# Editing an antibody against a glutaredoxin domain

The antibody covers a face of its target, a glutaredoxin domain-containing protein, where strands meet a helix and nonpolar side chains lie among charged ones. All structures and binding outcomes here are computed, not measured in a laboratory.

Target sequence: MKTLKNVVIYTKDHCPFCARVKNYLTSEKVDFKQIRVDDDPKTYLELKERTNLQTVPQVFVDGEFIGSATDFFSWIDG

Starting antibody Fv: VH: EVQLQQSGPELVKPGASVKISCKASGYTFTKFYMNWVKQSHGKNLEWIGLIRPKKGSTRYNQKFKGKATLTVDKSSRTAYMELLSLTSEDSAVYYCARGRLLEGSLAVWGAGTTVTVSS VL: DIQMTQTTSSLSASLGDRVTISCRASQDIRERLHWYQQKPDGTVNLLIFYADFLQSGVPSRFSGSGSGTDYSLTISNLEQEDIATYFCQQAYSSPLTFGGGTKLEIK

This is the structural model for those sequences.
Amino acid sequence: MKTLKNVVIYTKDHCPFCARVKNYLTSEKVDFKQIRVDDDPKTYLELKERTNLQTVPQVFVDGEFIGSATDFFSWIDG
Amino acid sequence: EVQLQQSGPELVKPGASVKISCKASGYTFTKFYMNWVKQSHGKNLEWIGLIRPKKGSTRYNQKFKGKATLTVDKSSRTAYMELLSLTSEDSAVYYCARGRLLEGSLAVWGAGTTVTVSS
Amino acid sequence: DIQMTQTTSSLSASLGDRVTISCRASQDIRERLHWYQQKPDGTVNLLIFYADFLQSGVPSRFSGSGSGTDYSLTISNLEQEDIATYFCQQAYSSPLTFGGGTKLEIK
Repeated sequence: MKTLKNVVIYTKDHCPFCARVKNYLTSEKVDFKQIRVDDDPKTYLELKERTNLQTVPQVFVDGEFIGSATDFFSWIDG
Repeated sequence: EVQLQQSGPELVKPGASVKISCKASGYTFTKFYMNWVKQSHGKNLEWIGLIRPKKGSTRYNQKFKGKATLTVDKSSRTAYMELLSLTSEDSAVYYCARGRLLEGSLAVWGAGTTVTVSS
Repeated sequence: DIQMTQTTSSLSASLGDRVTISCRASQDIRERLHWYQQKPDGTVNLLIFYADFLQSGVPSRFSGSGSGTDYSLTISNLEQEDIATYFCQQAYSSPLTFGGGTKLEIK
């Protein structure tokens, strides 16, 4: 069983995978913080350097990097 | 459990160098950044820099460029910091700390290594 | 460099009290603010990350709040083990920088 606490998601507007992750968290009644990278290119550049993932969403649970939407849902199912 | 074991205290002369170690256990060493922090006079904390063990890439606080050199040995799961051209201002406690990929929080700290530069 | 200011360098409180420790950043750090406890023996523990996320294993009497430039750590129902120095740290911009610390004593 996966514990969904202290969730942070990096997102963009008009991002269906971002919406899918957020919708899942909302349906599970999990609070999360969203960091939009659309208007914050420095934050996005630094994020990509830390995680080596070039796309959004990027999902963190309890401070640990989970990955993309695909990685998140695989992690949930695992 | 995650543990960072630092090398013991160092008493060194001005102008010399010292290399202190931080051995990691309980996690995948190459997955996380290792950070180093200086504490002067039991009070002021200063971030020295970090190293990504997988590639050995580093990022330094500009204040410590030329003073500190960060390296790793992946086979022994050990991070190192070498301090050069020591002066009394380098006398401090030095911590290694494992960071997280989320916004530079330092989740696990070593016990610290005291460096004393004697006149 | 982003300066982090903890204007209260020390404070004394009684067991069971509620205390609030303040931390101010020289610019908006967008909640990339972490709190650490350094025990008298030098042991450092992460308490709060991302302004208000409680680190696993930390008692719920610790809480964080704030946004922009102003952040706080609140400790309720003070216990003897809470004797320590508390540091804030920003992670919004390199280099990472710390506040000067607030030493908590129990009277």

Numbering is sequential along each chain. Antibody residues are marked VH or VL, and unmarked residues belong to the target. Each step is compared with the template, the best design so far.

## Step 1: VH Arg100→Asn

VH Arg100, in CDR-H3, forms a salt bridge with Glu64, hydrogen-bonds to the Asp62 backbone and rests on Gly63. Is this edit predicted to be beneficial, detrimental or neutral?

Prediction: Beneficial, and the variant becomes the template. The asparagine only grazes Gly63, while VH Arg52 gains packing on Glu49 and VL Arg32 leaves Ile35. These contacts do not readily explain the improvement.

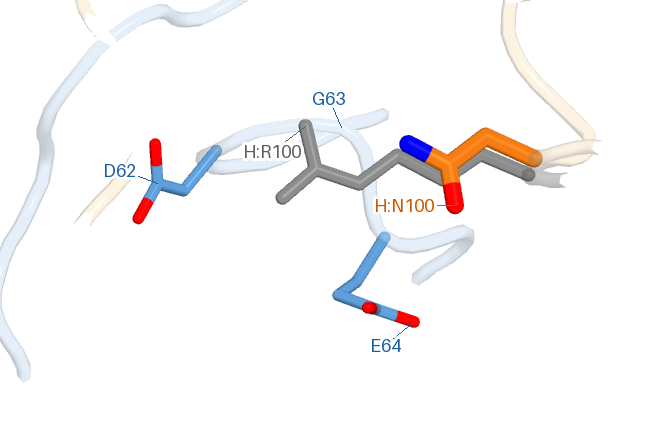
VH Arg100→Asn near Asp62, Gly63 and Glu64, with the old side chain gray, the new one orange and target residues blue. Each close-up shows one of several predicted models, with close polar atoms joined by dashes; some don't hold up in repeat predictions, and the text doesn't count them.

## Step 2: VH Leu106→Phe

VH Leu106, in CDR-H3, has no lasting target contact. Is the phenylalanine variant predicted to bind better?

Prediction: No, comparably, so the template stays. The ring also stays off the target, and new contacts elsewhere, including a salt bridge from VH Arg59 to Glu46, bring no clear benefit.

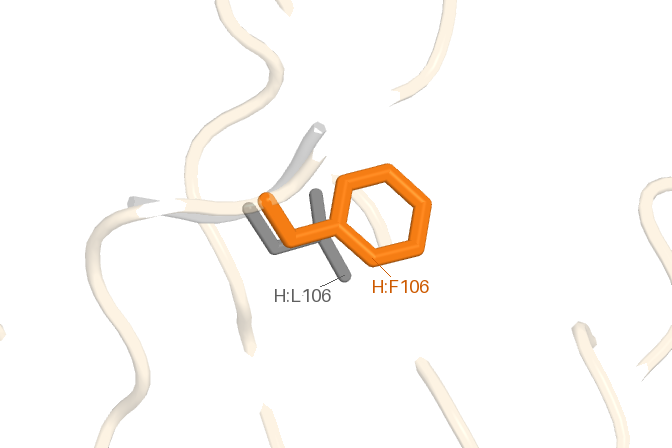
VH Leu106→Phe, with no target residue close enough to draw.

## Step 3: VH Tyr33→Trp and VH Leu102→Asp

VH Tyr33, in CDR-H1, lies against Arg50. VH Leu102, in CDR-H3, covers Val8, Tyr10, Phe60 and Gly63. Does the pair leave predicted binding unchanged?

Prediction: No, it falls steeply, and no reliable pose emerges. Burying a carboxylate in a nonpolar patch is probably costly, but the tryptophan could also be responsible.

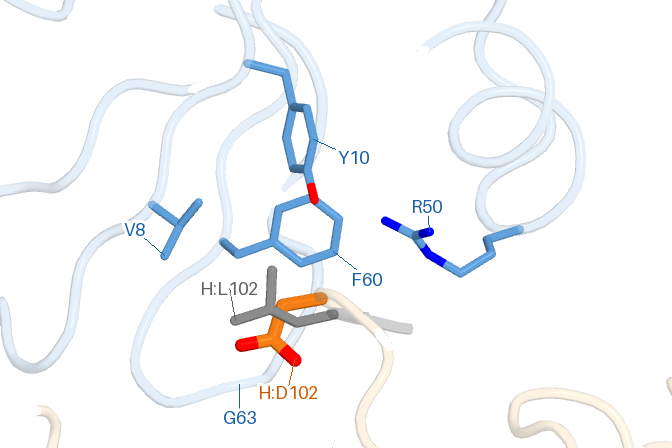
VH Leu102→Asp near Val8, Tyr10, Arg50, Phe60 and Gly63.

## Step 4: VH Leu101→Phe

VH Leu101, in CDR-H3, touches Arg50 and Phe65, and its backbone hydrogen-bonds to Arg50. Does the edit raise, lower or preserve predicted binding?

Prediction: It lowers it greatly. Phenylalanine keeps those contacts and adds Phe60, but VH Leu102 loses Tyr10, and VL Tyr50 loses its backbone hydrogen bond with Lys33. The bulkier ring may unseat its neighbors.

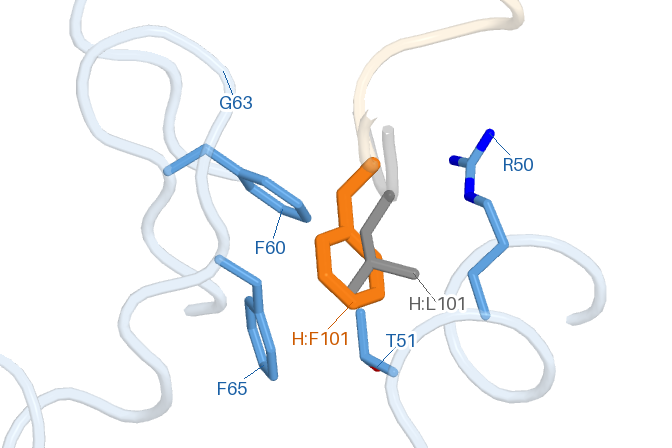
VH Leu101→Phe near Arg50, Thr51, Phe60, Gly63 and Phe65.

## Step 5: VH Tyr33→Pro and VL Phe53→Val

VH Tyr33 meets Arg50, and VL Phe53, in CDR-L2, spans Asn6, Val8 and Lys33. Which label fits the pair: beneficial, detrimental or neutral?

Prediction: Detrimental. Proline loses Arg50, and both the valine and nearby VL Phe49 lose Asn6. Thinner packing may outweigh the new polar contacts of VL Arg32 with Asp40 and Thr43, though this step cannot separate the edits.

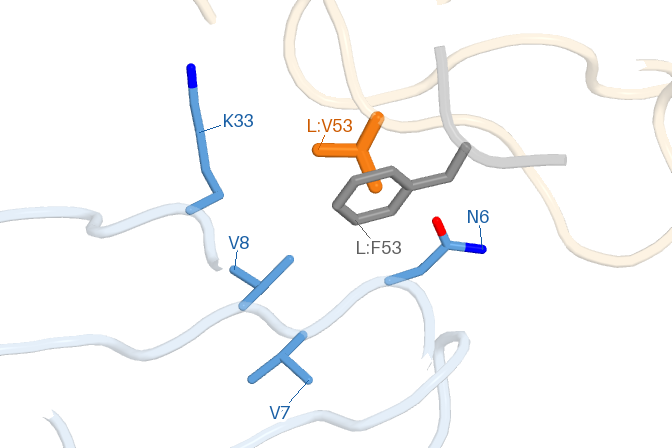
VL Phe53→Val near Asn6, Val7, Val8 and Lys33.

## Step 6: VH Ala107→Asp

VH Ala107, in CDR-H3, makes no steady contact with the target. Is the aspartate variant expected to be the better binder?

Prediction: No, it is comparable and is not kept. The pose shifts, with the aspartate near the like-charged Asp62. VH Lys31 gains a salt bridge with Glu64 while VH Leu102 leaves Val8 and Phe60, so gains and losses may cancel.

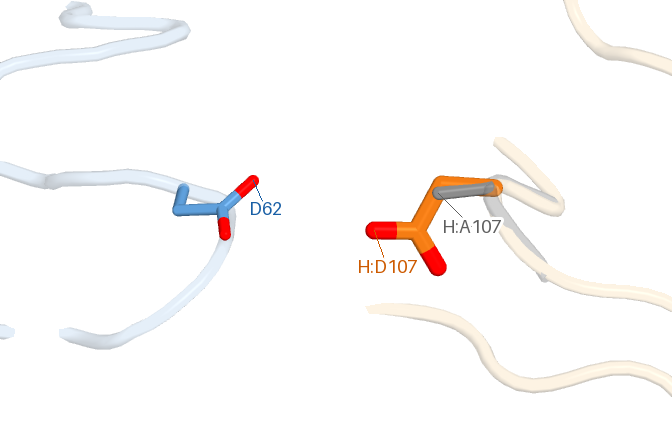
VH Ala107→Asp near Asp62, with the old binder laid onto the new pose.

## Step 7: VH Tyr33→Pro

Here the tyrosine that rests on Arg50 is replaced alone. Is modelled binding unchanged?

Prediction: Yes, essentially, and the template stays. Proline loses Arg50, but VH Arg52 moves onto it, perhaps compensating. This suggests that the loss in step 5 comes from VL Phe53→Val, alone or in combination.

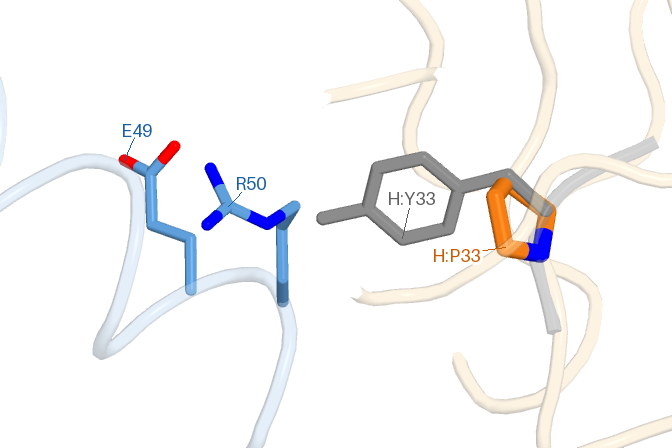
VH Tyr33→Pro near Glu49 and Arg50.

## Step 8: VH Phe32→Ser

VH Phe32, in CDR-H1, just brushes Glu64. Does serine raise, lower or preserve predicted binding?

Prediction: It preserves it, and the template stays. Serine makes no lasting contact, VH Asn100 settles on Gly63, and VH Leu101 loses its packing on Arg50. The ring seems to contribute little in this pose.

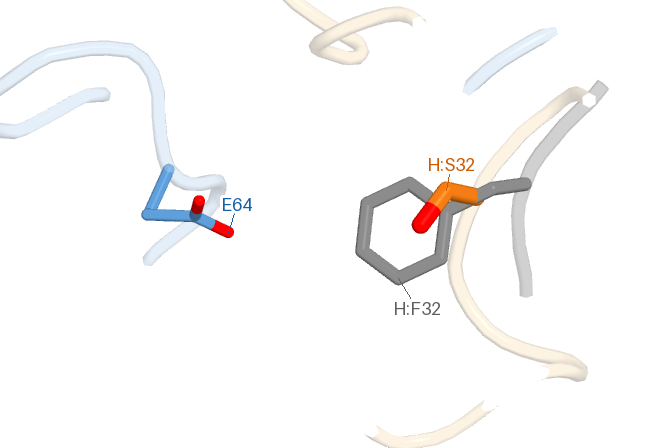
VH Phe32→Ser near Glu64.

## Step 9: VL Ala91→Asp

VL Ala91, in CDR-L3, has no stable target contact. Is this edit beneficial, detrimental or neutral?

Prediction: Beneficial, and the variant becomes the template. The aspartate also stays off the target, so its effect is presumably indirect. The pose shifts: VH Lys31 forms a salt bridge with Glu64 and VH Phe32 reaches Gly63, while VH Tyr33 and VH Leu101 stop packing on Arg50.

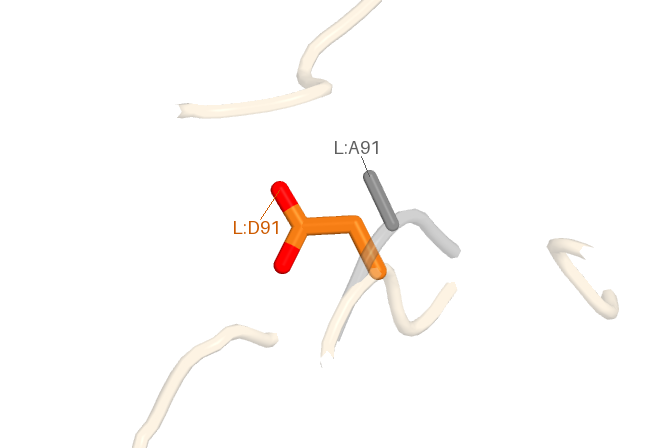
VL Ala91→Asp, with no target residue within drawing range.

## Step 10: VH Ala107→Asp

On the new template, VH Ala107 still lacks a steady target contact. Is the aspartate variant predicted to bind better here?

Prediction: No, far worse, with no dependable pose. An edit that is neutral in step 6 is costly alongside VL Asp91. The two added negative charges may be incompatible, though no contacts confirm this.

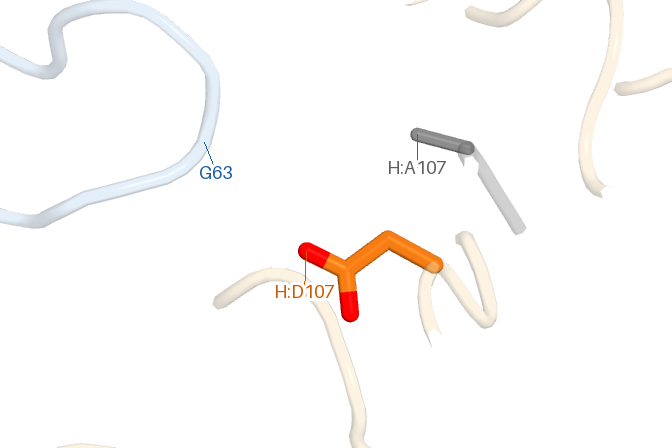
VH Ala107→Asp near Gly63.

## Step 11: VL Arg30→Lys

VL Arg30, in CDR-L1, packs against Asp40, forms a salt bridge with it and hydrogen-bonds to the Asp39 backbone. Does lysine leave computed binding unchanged?

Prediction: No, it drops sharply, and the pose becomes uncertain. Charge alone seems insufficient: arginine's broad guanidinium group can engage a carboxylate and a backbone together more readily than lysine's single amine.

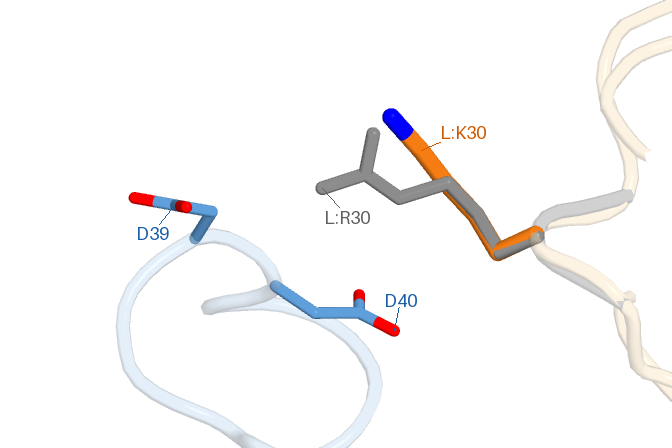
VL Arg30→Lys near Asp39 and Asp40, with the variant laid onto the template's pose.

## Step 12: VL Tyr50→Arg

VL Tyr50, in CDR-L2, lies on Lys33 and Ile35. Does arginine raise, lower or preserve expected binding?

Prediction: It lowers it greatly. Arginine keeps Ile35 but loses Lys33. A positive charge probably suits neither the nonpolar isoleucine nor the like-charged lysine.

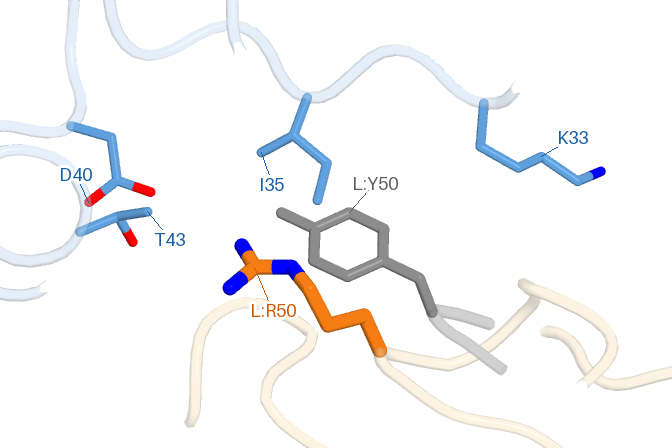
VL Tyr50→Arg near Lys33, Ile35, Asp40 and Thr43.

## Step 13: VH Phe32→Glu and VH Leu102→Trp

VH Phe32 now rests on Gly63 and Glu64. VH Leu102 sits against Tyr10, Glu46, Leu47 and Arg50, with a backbone hydrogen bond to Arg50. Is the pair beneficial, detrimental or neutral?

Prediction: Strongly detrimental, with no trustworthy pose. Glutamate could repel Glu64, and tryptophan could overfill the leucine's site. Either might account for the loss.

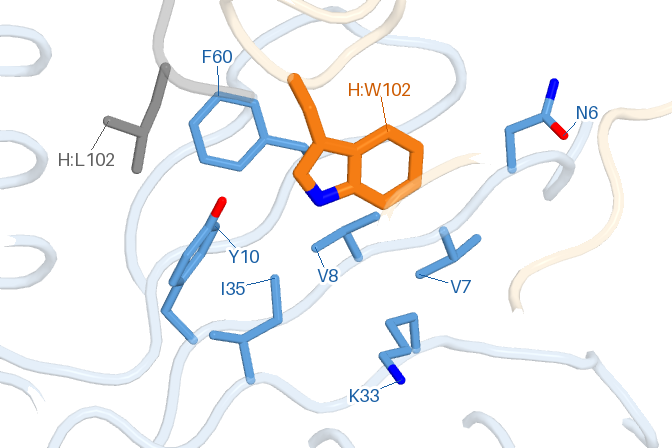
VH Leu102→Trp near Val8, Tyr10, Ile35 and Phe60, with the variant laid onto the template's pose.

## Step 14: VH Lys31→Ile

VH Lys31, in CDR-H1, lies along Glu64 and forms a salt bridge with it. Is the isoleucine variant predicted to be the better binder?

Prediction: No, much worse, and its placement is unresolved. Isoleucine cannot pair with the carboxylate, which suggests that the salt bridge helps anchor this pose.

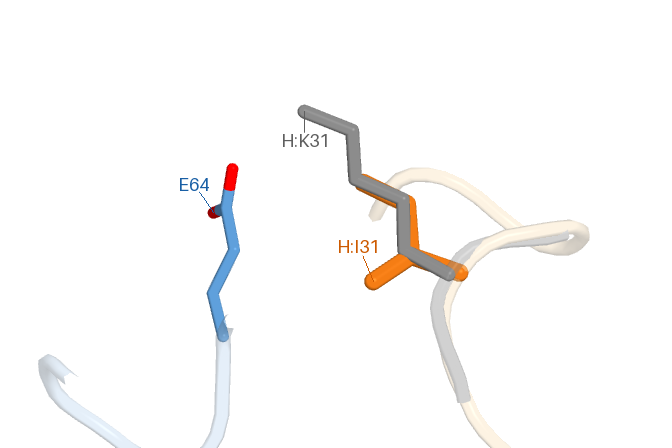
VH Lys31→Ile near Glu64, with the variant laid onto the template's pose.

## Step 15: VH Phe32→His and VL Arg32→Lys

VH Phe32 touches Gly63 and Glu64. VL Arg32, in CDR-L1, forms a salt bridge with Glu46 and a hydrogen bond with Thr43, close to the like-charged Lys42 and Arg50. Is predicted binding unchanged?

Prediction: No, it falls substantially. Histidine keeps Gly63 and hydrogen-bonds to Glu64, but VH Lys31 loses its packing there. The new lysine keeps Thr43 and trades Glu46 for Asp40. Either rearrangement may be the cause.

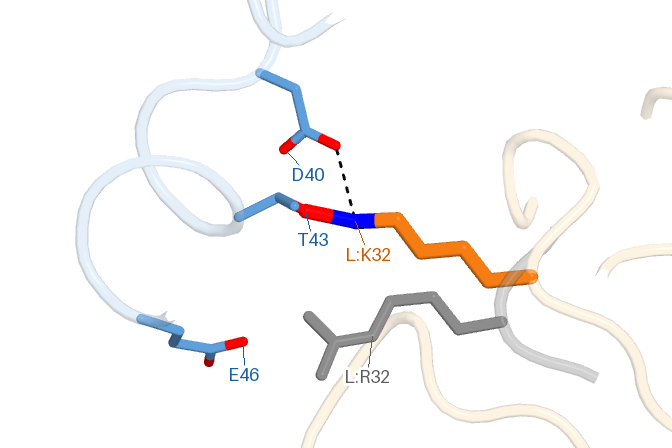
VL Arg32→Lys near Asp40, Thr43 and Glu46.

## Step 16: VH Phe32→Tyr and VH Leu102→Gly

VH Phe32 covers Gly63 and Glu64, and VH Leu102 nestles among Tyr10, Glu46, Leu47 and Arg50. Does the pair raise, lower or preserve modelled binding?

Prediction: It lowers it severely, leaving no credible pose. Glycine removes the leucine's packing and may loosen the loop, but the tyrosine's share is unknown.

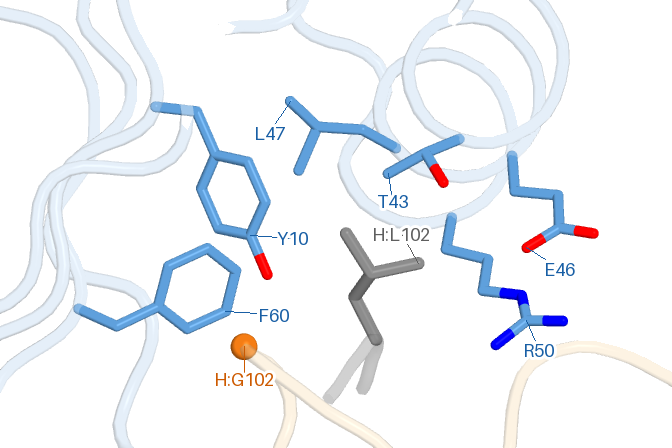
VH Leu102→Gly near Tyr10, Glu46, Leu47 and Arg50, with the variant laid onto the template's pose.

## Step 17: VH Leu106→Phe and VL Tyr50→Leu

VH Leu106 has no lasting target contact, while VL Tyr50 rests on Lys33 and Ile35. Is the pair beneficial, detrimental or neutral?

Prediction: Beneficial, and both edits are kept. VL Leu50 retains both contacts and adds Val8, plausibly a better nonpolar fit. VH Phe106 stays off the target and is neutral in step 2, but that is on a different template, so the credit cannot be assigned.

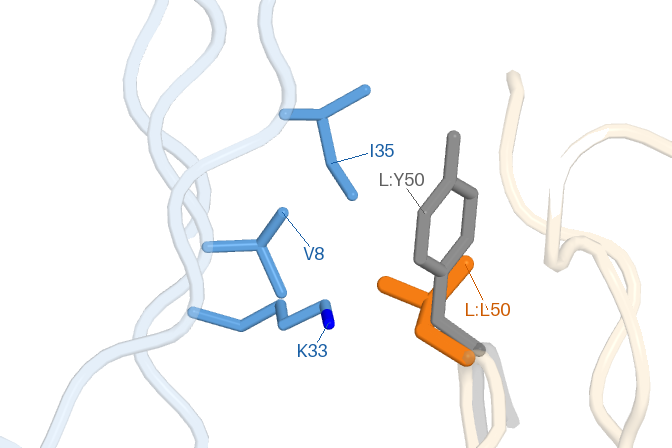
VL Tyr50→Leu near Val8, Lys33 and Ile35.

## The best design

The best design carries VH Arg100→Asn, VH Leu106→Phe, VL Tyr50→Leu and VL Ala91→Asp. It is predicted to bind far better than the starting antibody, with a confidently modelled interface.

Final sequence: VH: EVQLQQSGPELVKPGASVKISCKASGYTFTKFYMNWVKQSHGKNLEWIGLIRPKKGSTRYNQKFKGKATLTVDKSSRTAYMELLSLTSEDSAVYYCARGNLLEGSFAVWGAGTTVTVSS VL: DIQMTQTTSSLSASLGDRVTISCRASQDIRERLHWYQQKPDGTVNLLIFLADFLQSGVPSRFSGSGSGTDYSLTISNLEQEDIATYFCQQDYSSPLTFGGGTKLEIK

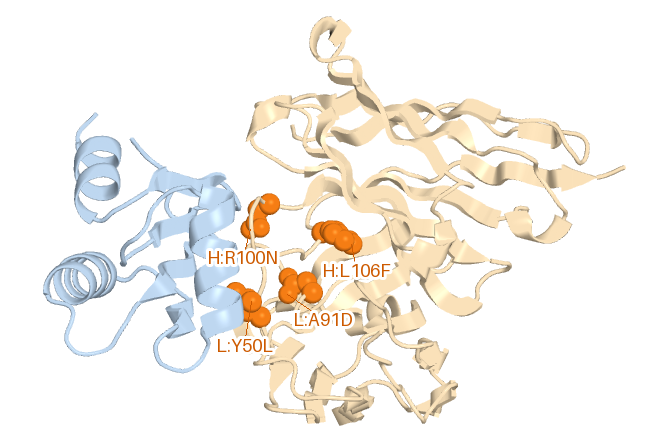
The final complex, with the target pale blue, the antibody pale orange and the changed side chains as orange spheres.

## What this target wants

The predictions favor nonpolar packing in the middle of the interface. VL Leu50 covers Val8, Lys33 and Ile35, VL Phe53 lies beside Asn6 and Lys33, and VH Leu102 fills the site by Tyr10, Leu47 and Arg50. Every variant replacing VH Leu102 fares far worse, although each carries a second edit.

Around this packing, they favor matched charges: VH Lys31 with Glu64, VL Arg30 with Asp40 and, less directly tested, VL Arg32 with Glu46. VL Glu31 and VL Asp52 both pair with Lys33 but are never varied. Asparagine is preferred to arginine at VH 100, and aspartate to alanine at VL 91, for reasons the contacts leave open.

The predictions argue against arginine at VL 50, lysine at VL 30, isoleucine at VH 31, phenylalanine at VH 101, and aspartates at both VH 107 and VL 91. An edit tolerated on one template needs checking again once the pose shifts.